# Fitting a nanobody to a bacterial copper(I)-binding protein

A surface that mixes methionines and histidines with prolines, charged side chains and exposed backbone poses an awkward chemical problem: a binder has to cover the greasy parts without leaving buried polar groups short of partners. Such was the site here, on a copper(I)-binding protein from Gammaproteobacteria, and the binder was a nanobody. All structures and effects on binding were computed by a predictive model, and none was measured.

The target sequence: MGKNIAKSFVLAAALGCSLSLTHGMAAEVHLAEAAKGAYAATQGNLGITTPWSRAVPPTAHTGALFVSIRNQGAQDFLVAAHAEIADTVELHTHVHADGLMKMQQVEQVEVPAGGTLELAPGSYHIMLIGLREPLREGMRFPVRLDFAASGSVELEAEVRSMDAGTGAEHSQHAHH

The starting nanobody: EVQLVESGGGLVQAGGSLRLSCVASGITLGDELLAWYRQPPGNERDWVATIFGGRTGYADSVKGRFTVSRDNAKNTLYLQMNSLEPEDTATYYCWDLFVDIWGQGTLVTVSS

Here is the predicted structure of the unmutated complex.
Amino acid sequence: MGKNIAKSFVLAAALGCSLSLTHGMAAEVHLAEAAKGAYAATQGNLGITTPWSRAVPPTAHTGALFVSIRNQGAQDFLVAAHAEIADTVELHTHVHADGLMKMQQVEQVEVPAGGTLELAPGSYHIMLIGLREPLREGMRFPVRLDFAASGSVELEAEVRSMDAGTGAEHSQHAHH
Amino acid sequence: EVQLVESGGGLVQAGGSLRLSCVASGITLGDELLAWYRQPPGNERDWVATIFGGRTGYADSVKGRFTVSRDNAKNTLYLQMNSLEPEDTATYYCWDLFVDIWGQGTLVTVSS
Repeated sequence: MGKNIAKSFVLAAALGCSLSLTHGMAAEVHLAEAAKGAYAATQGNLGITTPWSRAVPPTAHTGALFVSIRNQGAQDFLVAAHAEIADTVELHTHVHADGLMKMQQVEQVEVPAGGTLELAPGSYHIMLIGLREPLREGMRFPVRLDFAASGSVELEAEVRSMDAGTGAEHSQHAHH
Repeated sequence: EVQLVESGGGLVQAGGSLRLSCVASGITLGDELLAWYRQPPGNERDWVATIFGGRTGYADSVKGRFTVSRDNAKNTLYLQMNSLEPEDTATYYCWDLFVDIWGQGTLVTVSS
């Protein structure tokens, strides 16, 4: 009669601690595979989601572009964005000063080492100024993102409904 | 906390006028892209007017009758509604695109 399994549990602590170190562990592989479906592009150590805008009315000449950027490497910076659909493309954020949120243009945005940069409403975002055509739901348009360390990446943005990502959309989703 | 609060709605006869206000707190409106939307009873929310910087835009159904404006000193967005028609009956909302915040709405009822 052999001794069963007295030591198979000894590696459990290494599993939790090794998550940041290796690519051979099952947990690390499952996380990477799940993350692949979320990215529209990769560039070096950056995983980049599909950039998106909301539809704007036909007379609006400005839109906003949002995107999530996961960085599995060293610190990087988003230094520019380009889209031929707009005359000017700027990087912006909302800052808190004296108890008030205020929009401010920035020259670059940090992509933290081992972290995520979220360009989202109320946070960092890309302004599309002087739209050459209205952003209509279902449109797609090319964008280029320039990173200081990782270089440039080209991908397609999608235009979502005007109510995308709001609580009001859920209450207004039903047909009449 | 960022909030938008609409006011100025009410009951008005066709041909009448109302001015709606949207007062912001927790955010400076000066550089925001702001819009008015309306939701007629039992219908989807429709765009009415937009203001960004010195630019304004209007839905065809309200052009020439409605005027959007902003008073940065009062941190307030306005909608002046003239020559009101029964089809203008709706709950009116203000919206900030860059922050993705909606007000709670103000009801406008236009009777014939």

Residues are numbered sequentially along each chain, with no antibody scheme applied. Each round made substitutions in the template, meaning the best design up to that point, and was judged against it.

## CDR1 and CDR3 along the target's strands

Round 1 made D31T in CDR1 and left predicted binding about the same. The binder's Asp31 had rested against the target's Met103, which threonine only grazed. Neither the charge nor that contact appeared to count for much, and the template kept its aspartate.

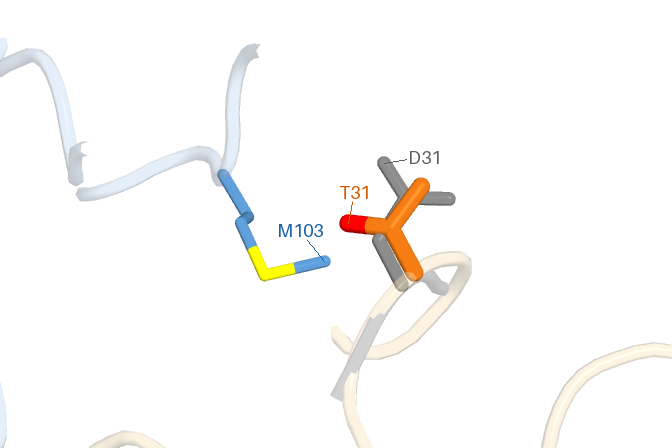
The D31T substitution beside the target's Met103, with the old side chain in gray, the new one in orange and the target in blue. Dashes in these pictures mark polar contacts in a single prediction; the description keeps to bonds found in a majority of the models.

In round 2, L97D in CDR3 brought a large predicted loss. Leu97 had made only glancing contact with the target's Arg54, Val56 and Ala64, yet with aspartate there the nanobody could not be placed reliably. A carboxylate is costly to strip of water, and these partly apolar surroundings probably could not repay that cost, even with an arginine nearby.

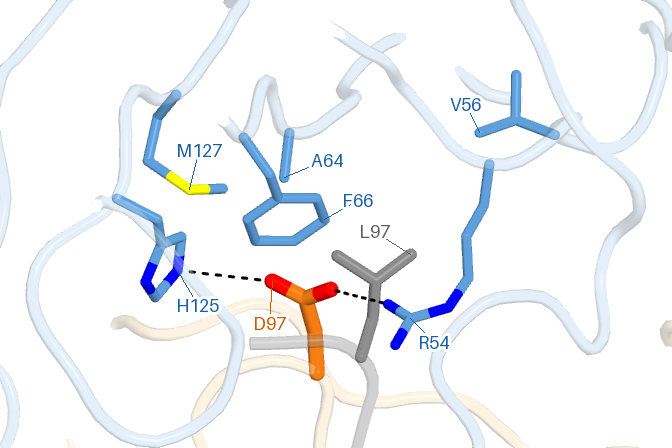
L97D, with target residues including Arg54, Val56, Ala64 and Phe66.

Round 3 tried V99F in the same loop, and this too was predicted to impair binding severely. Val99 had sat against the target's His94 and Gly122, whereas the phenylalanine variant gave no trustworthy arrangement of the complex. The simplest reading was that the space could not take an aromatic ring.

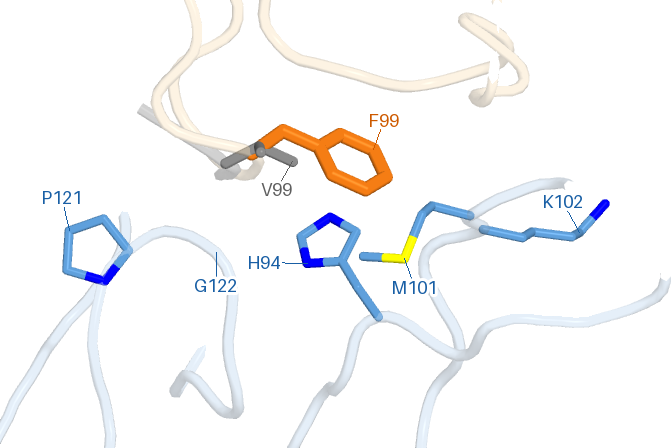
V99F near the target's His94, Met101, Pro121 and Gly122.

T28S, in round 4, was expected to enhance affinity and became the new template. Like the threonine before it, Ser28 in CDR1 formed a main-chain hydrogen bond with the backbone of the target's Met101, but it also lay against the neighbouring Lys102. Further off, the binder's Thr50, Leu97 and Trp102 gained contacts with the target's Pro57, Gly63 and Met162, respectively. Removing a methyl group may have let the whole nanobody settle more closely.

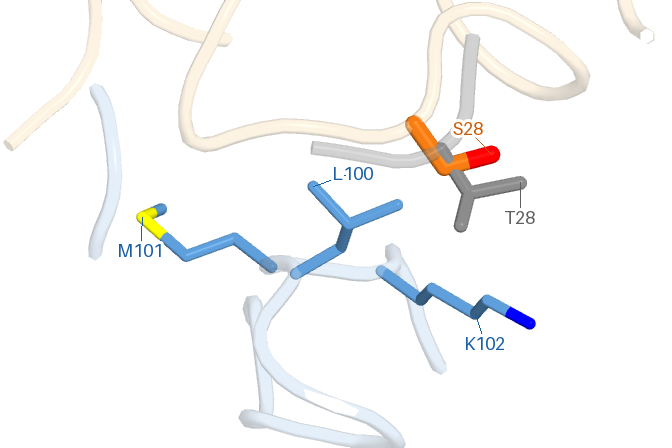
T28S alongside the target's Leu100, Met101 and Lys102.

Round 5 made L33V in CDR1, giving what was expected to be a weaker binder. Leu33 had brushed the target's Ala60 and Thr62. Valine sat more firmly on Thr62 but no longer reached Ala60, and the binder's Thr50 lost its contact with the target's Pro57. The shorter side chain may have covered too little of this loop, and leucine stayed.

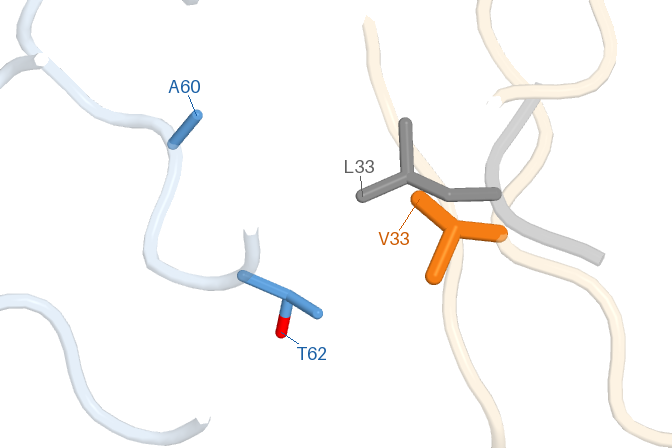
L33V beside the target's Ala60 and Thr62.

## CDR3 and CDR2 at the centre of the site

Round 6 combined W95Y and D100Q in CDR3, for a large predicted loss. Trp95 had lain against the target's Arg54, while Asp100 formed a salt bridge with that arginine and touched the target's Pro121. With a smaller ring and a neutral amide, no dependable binding mode emerged. Disturbing both partners of Arg54 was a plausible cause, though the two substitutions could not be judged separately.

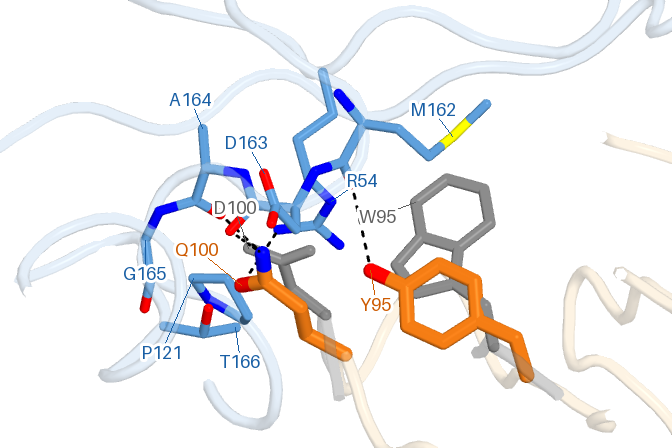
W95Y and D100Q, with the target's Arg54, Pro121 and the stretch from Met162 to Thr166.

V99I, in round 7, was expected to hurt badly. In the template Val99 contacted the target's Gly122. Isoleucine touched His94 as well, but the nanobody shifted and its Leu97 came away from the target's Gly63. Taken with the phenylalanine result, this suggested a tight size limit, with even one extra carbon displacing the loop.

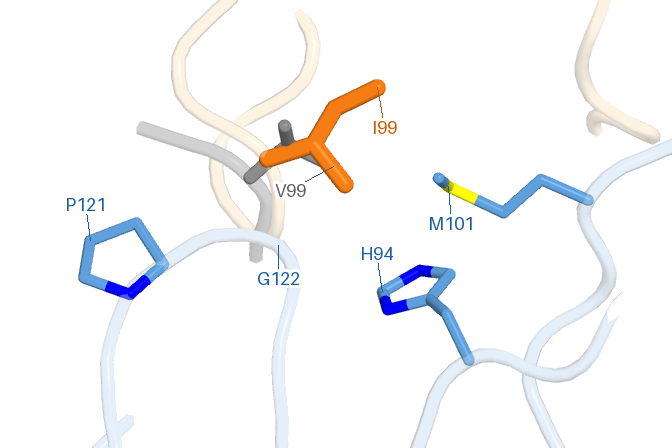
V99I among the target's His94, Met101, Pro121 and Gly122.

Round 8 introduced F98H and was predicted to reduce affinity sharply. The binder's Phe98 had nestled among the target's Thr62, Ala64, Met103, His125 and Met127, with its backbone hydrogen-bonded to that of Gly122. Histidine kept the hydrogen bond and the methionine contacts but lost the rest. A smaller, more polar ring apparently filled this pocket poorly.

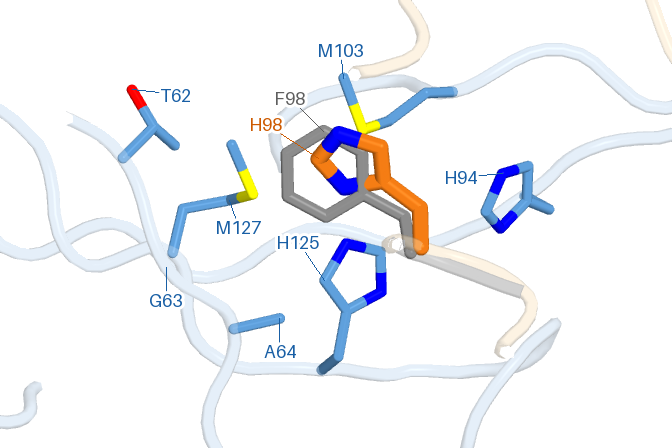
F98H, with target residues including Thr62, Ala64, Met103, His125 and Met127.

Round 9 paired F52H in CDR2 with V99T in CDR3, and the predicted gain carried both into the template. His52 lay against the target's Thr62 as phenylalanine had, and Thr99 against the target's Gly122 as valine had, so the contacts did not explain the improvement. Both substitutions added polarity at roughly similar size, which may suit a partly polar surface, but neither could be credited alone.

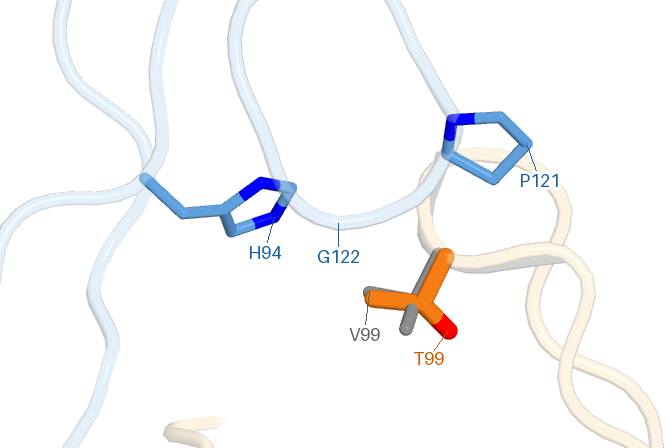
V99T beside the target's His94, Pro121 and Gly122.

## The acidic side chains and their neighbours

In round 10, D31L and E32V together were expected to give a much weaker binder. In CDR1, Asp31 had touched the target's Met103, and Glu32 had leaned on and hydrogen-bonded to the target's His94. Leu31 found no consistent partner, and Val32 met the target's Thr62 instead.

The surroundings rearranged too. The binder's Leu33 picked up the target's Val56 and Ala60, and Leu97 gained a backbone hydrogen bond to the target's Arg54. Meanwhile the binder's Val2, Trp95 and Phe98 lost the target's Met101, Met162 and Thr62, respectively. The new contacts evidently did not compensate, perhaps in part because valine cannot replace the hydrogen bond to His94.

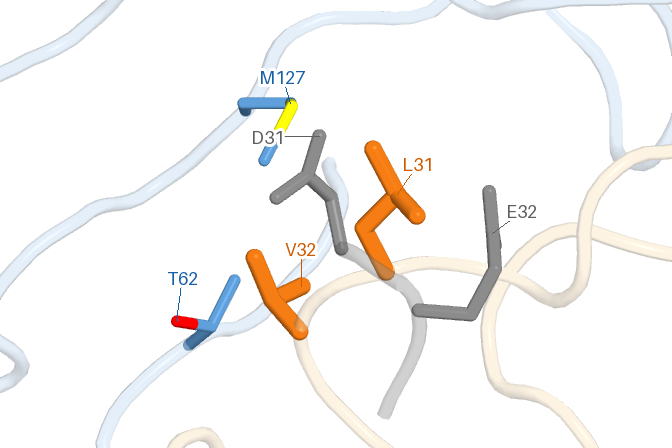
D31L and E32V near the target's Thr62 and Met127, with the old binder superimposed on the new pose.

Round 11 made E32T and H52I, which were predicted to impair binding. Ile52 preserved the contact with the target's Thr62, but Thr32 gave up the target's His94 and only skimmed Met103. The binder's Val2 and Asp31 also parted from the target's Met101 and Met103. This again pointed to the reach and hydrogen bonding of glutamate, although a cost from isoleucine could not be excluded.

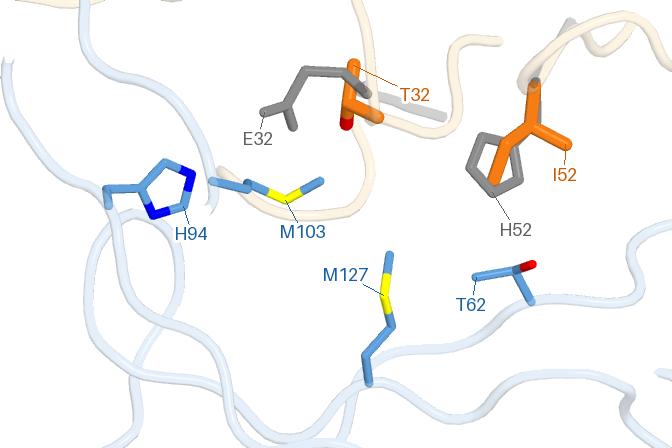
E32T and H52I, with the target's Thr62, His94, Met103 and Met127.

T50N in CDR2 and D100E in CDR3, in round 12, made no appreciable difference to predicted affinity and were not kept. Where Thr50 had only just reached the target's Pro57, asparagine lay against it and hydrogen-bonded to Thr59. Glu100 retained the salt bridge to the target's Arg54 and the contact with Pro121, and added one with the target's Trp52. However, neither it nor the binder's Trp95 now packed closely against Arg54, so gains and losses may have cancelled.

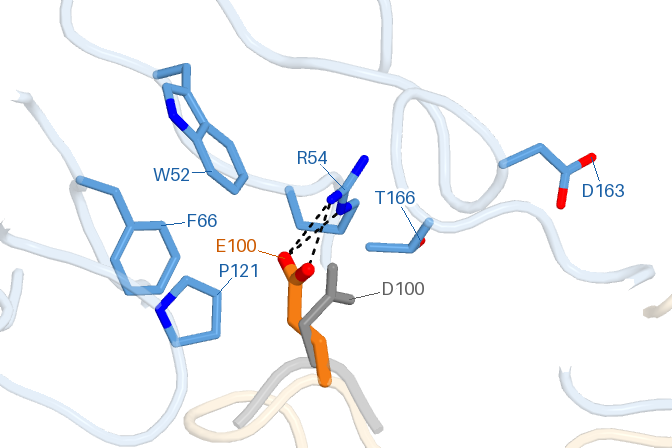
D100E, with target residues including Trp52, Arg54, Phe66 and Pro121.

## The methionine-lined pocket and its flanks

Round 13 removed a CDR3 side chain with F98G, at a heavy predicted cost. The main-chain hydrogen bond to the target's Gly122 survived, but all the ring's contacts disappeared, and the binder's Trp95 lost the target's Arg54. Glycine may also have loosened the loop. Together with the histidine variant, this argued that the backbone bond was insufficient without a well-filled pocket.

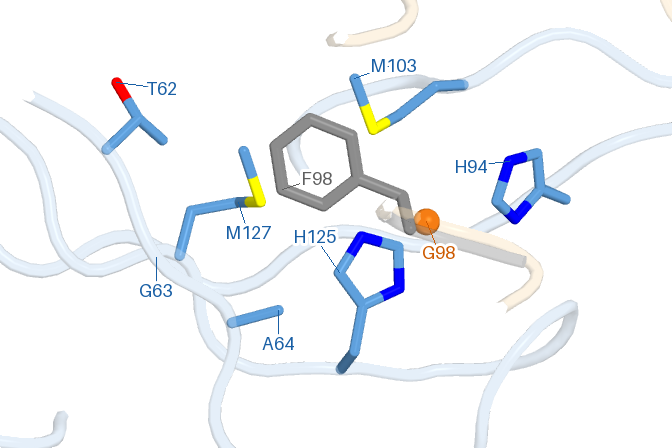
F98G amid target residues including Thr62, Ala64, Met103, His125 and Met127.

In round 14, S28G with L33I in CDR1 was expected to reduce affinity greatly. Gly28 still made the backbone hydrogen bond to the target's Met101, and Ile33 touched the target's Thr62 as leucine had, so the contacts offered no explanation. Added flexibility from glycine and an awkward β-branch at position 33 were both possible causes.

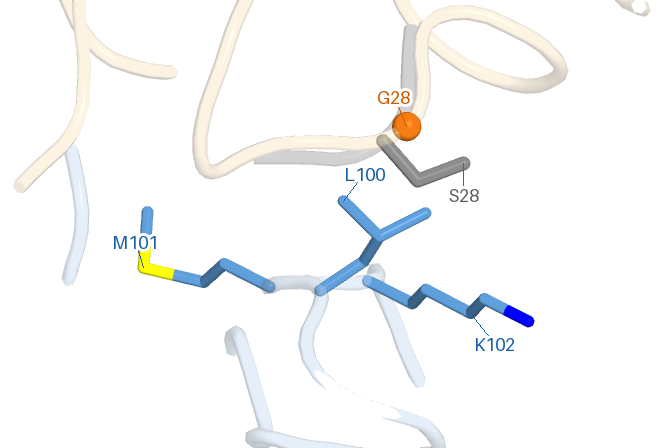
S28G next to the target's Leu100, Met101 and Lys102.

L33F, in round 15, was predicted to improve binding and joined the template. Leucine had rested on the target's Thr62, while phenylalanine spread across Pro57, Ala60 and Thr62. Aromatic rings sit well against proline rings and methyl groups, and the broader side chain probably covered this loop in a way the aliphatic ones could not.

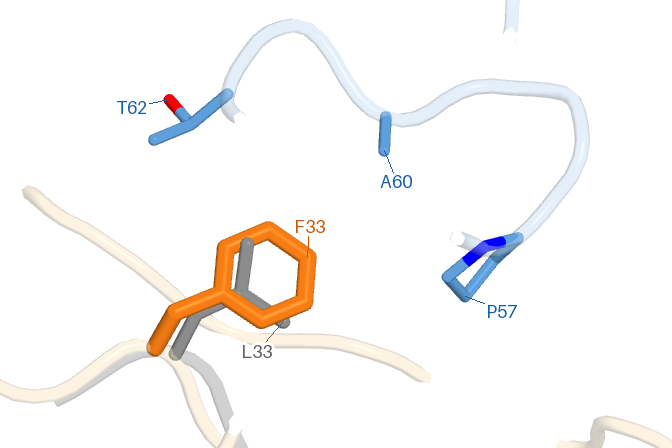
L33F with the target's Pro57, Ala60 and Thr62.

Round 16 restored two starting residues through S28T and T99V, and the result was a predicted loss. Thr28 kept the backbone bond to the target's Met101 but let go of Lys102, and the binder's Asp31 lost the target's Met103. Val99 touched the target's His94 in addition to Gly122. The outcome agreed with the advantage of serine in round 4, but left open whether threonine was itself preferable to valine at position 99.

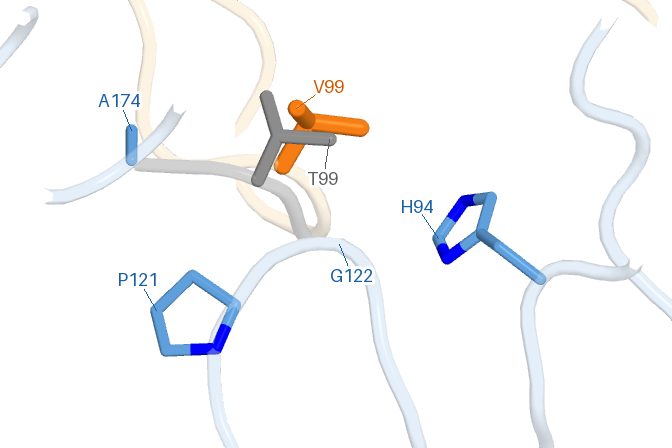
T99V near the target's His94, Pro121, Gly122 and Ala174.

## The interface as a whole

The best design was the template from round 15, carrying T28S, L33F, F52H and V99T. It was expected to be a far stronger binder than the starting nanobody, and its interface was modelled with confidence.

Its sequence: EVQLVESGGGLVQAGGSLRLSCVASGISLGDEFLAWYRQPPGNERDWVATIHGGRTGYADSVKGRFTVSRDNAKNTLYLQMNSLEPEDTATYYCWDLFTDIWGQGTLVTVSS

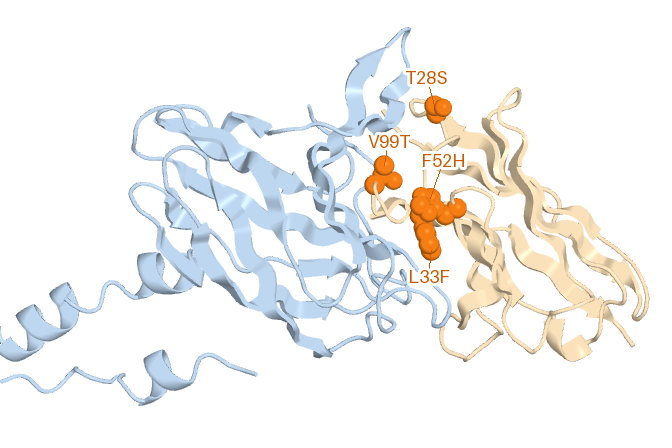
The whole final complex, with the target in pale blue, the binder in pale orange and the side chains that differ from the start as orange spheres.

In CDR3, the predictions favoured a hydrophobic centre, with Phe98 filling the pocket by the target's Met103, His125 and Met127, and Leu97 lying over the target's Val56, Gly63 and Ala64. Position 99 called for a small side chain, threonine or valine. The target's Arg54 was well served by Trp95 together with an acid at position 100, although those two were only removed as a pair.

In CDR1, they favoured backbone pairing with the target's Met101, serine at position 28, a glutamate at 32 to reach the target's His94, and phenylalanine at 33 to cover the target's Pro57, Ala60 and Thr62. In CDR2, His52 hydrogen-bonded to that threonine in the final model. The framework's Tyr37, Arg45, Trp47 and Trp102 also met the target but were never varied, while positions 31 and 50 each tolerated a polar replacement.

The predictions went against a charge at binder position 97, a smaller or more polar residue at 98, extra bulk at 99 and valine at 33. They also disfavoured the paired substitutions that removed Glu32 or put glycine at 28 with isoleucine at 33. Overall, they favoured placing apolar bulk where the target had room for it, while keeping polar partners for its His94 and Arg54.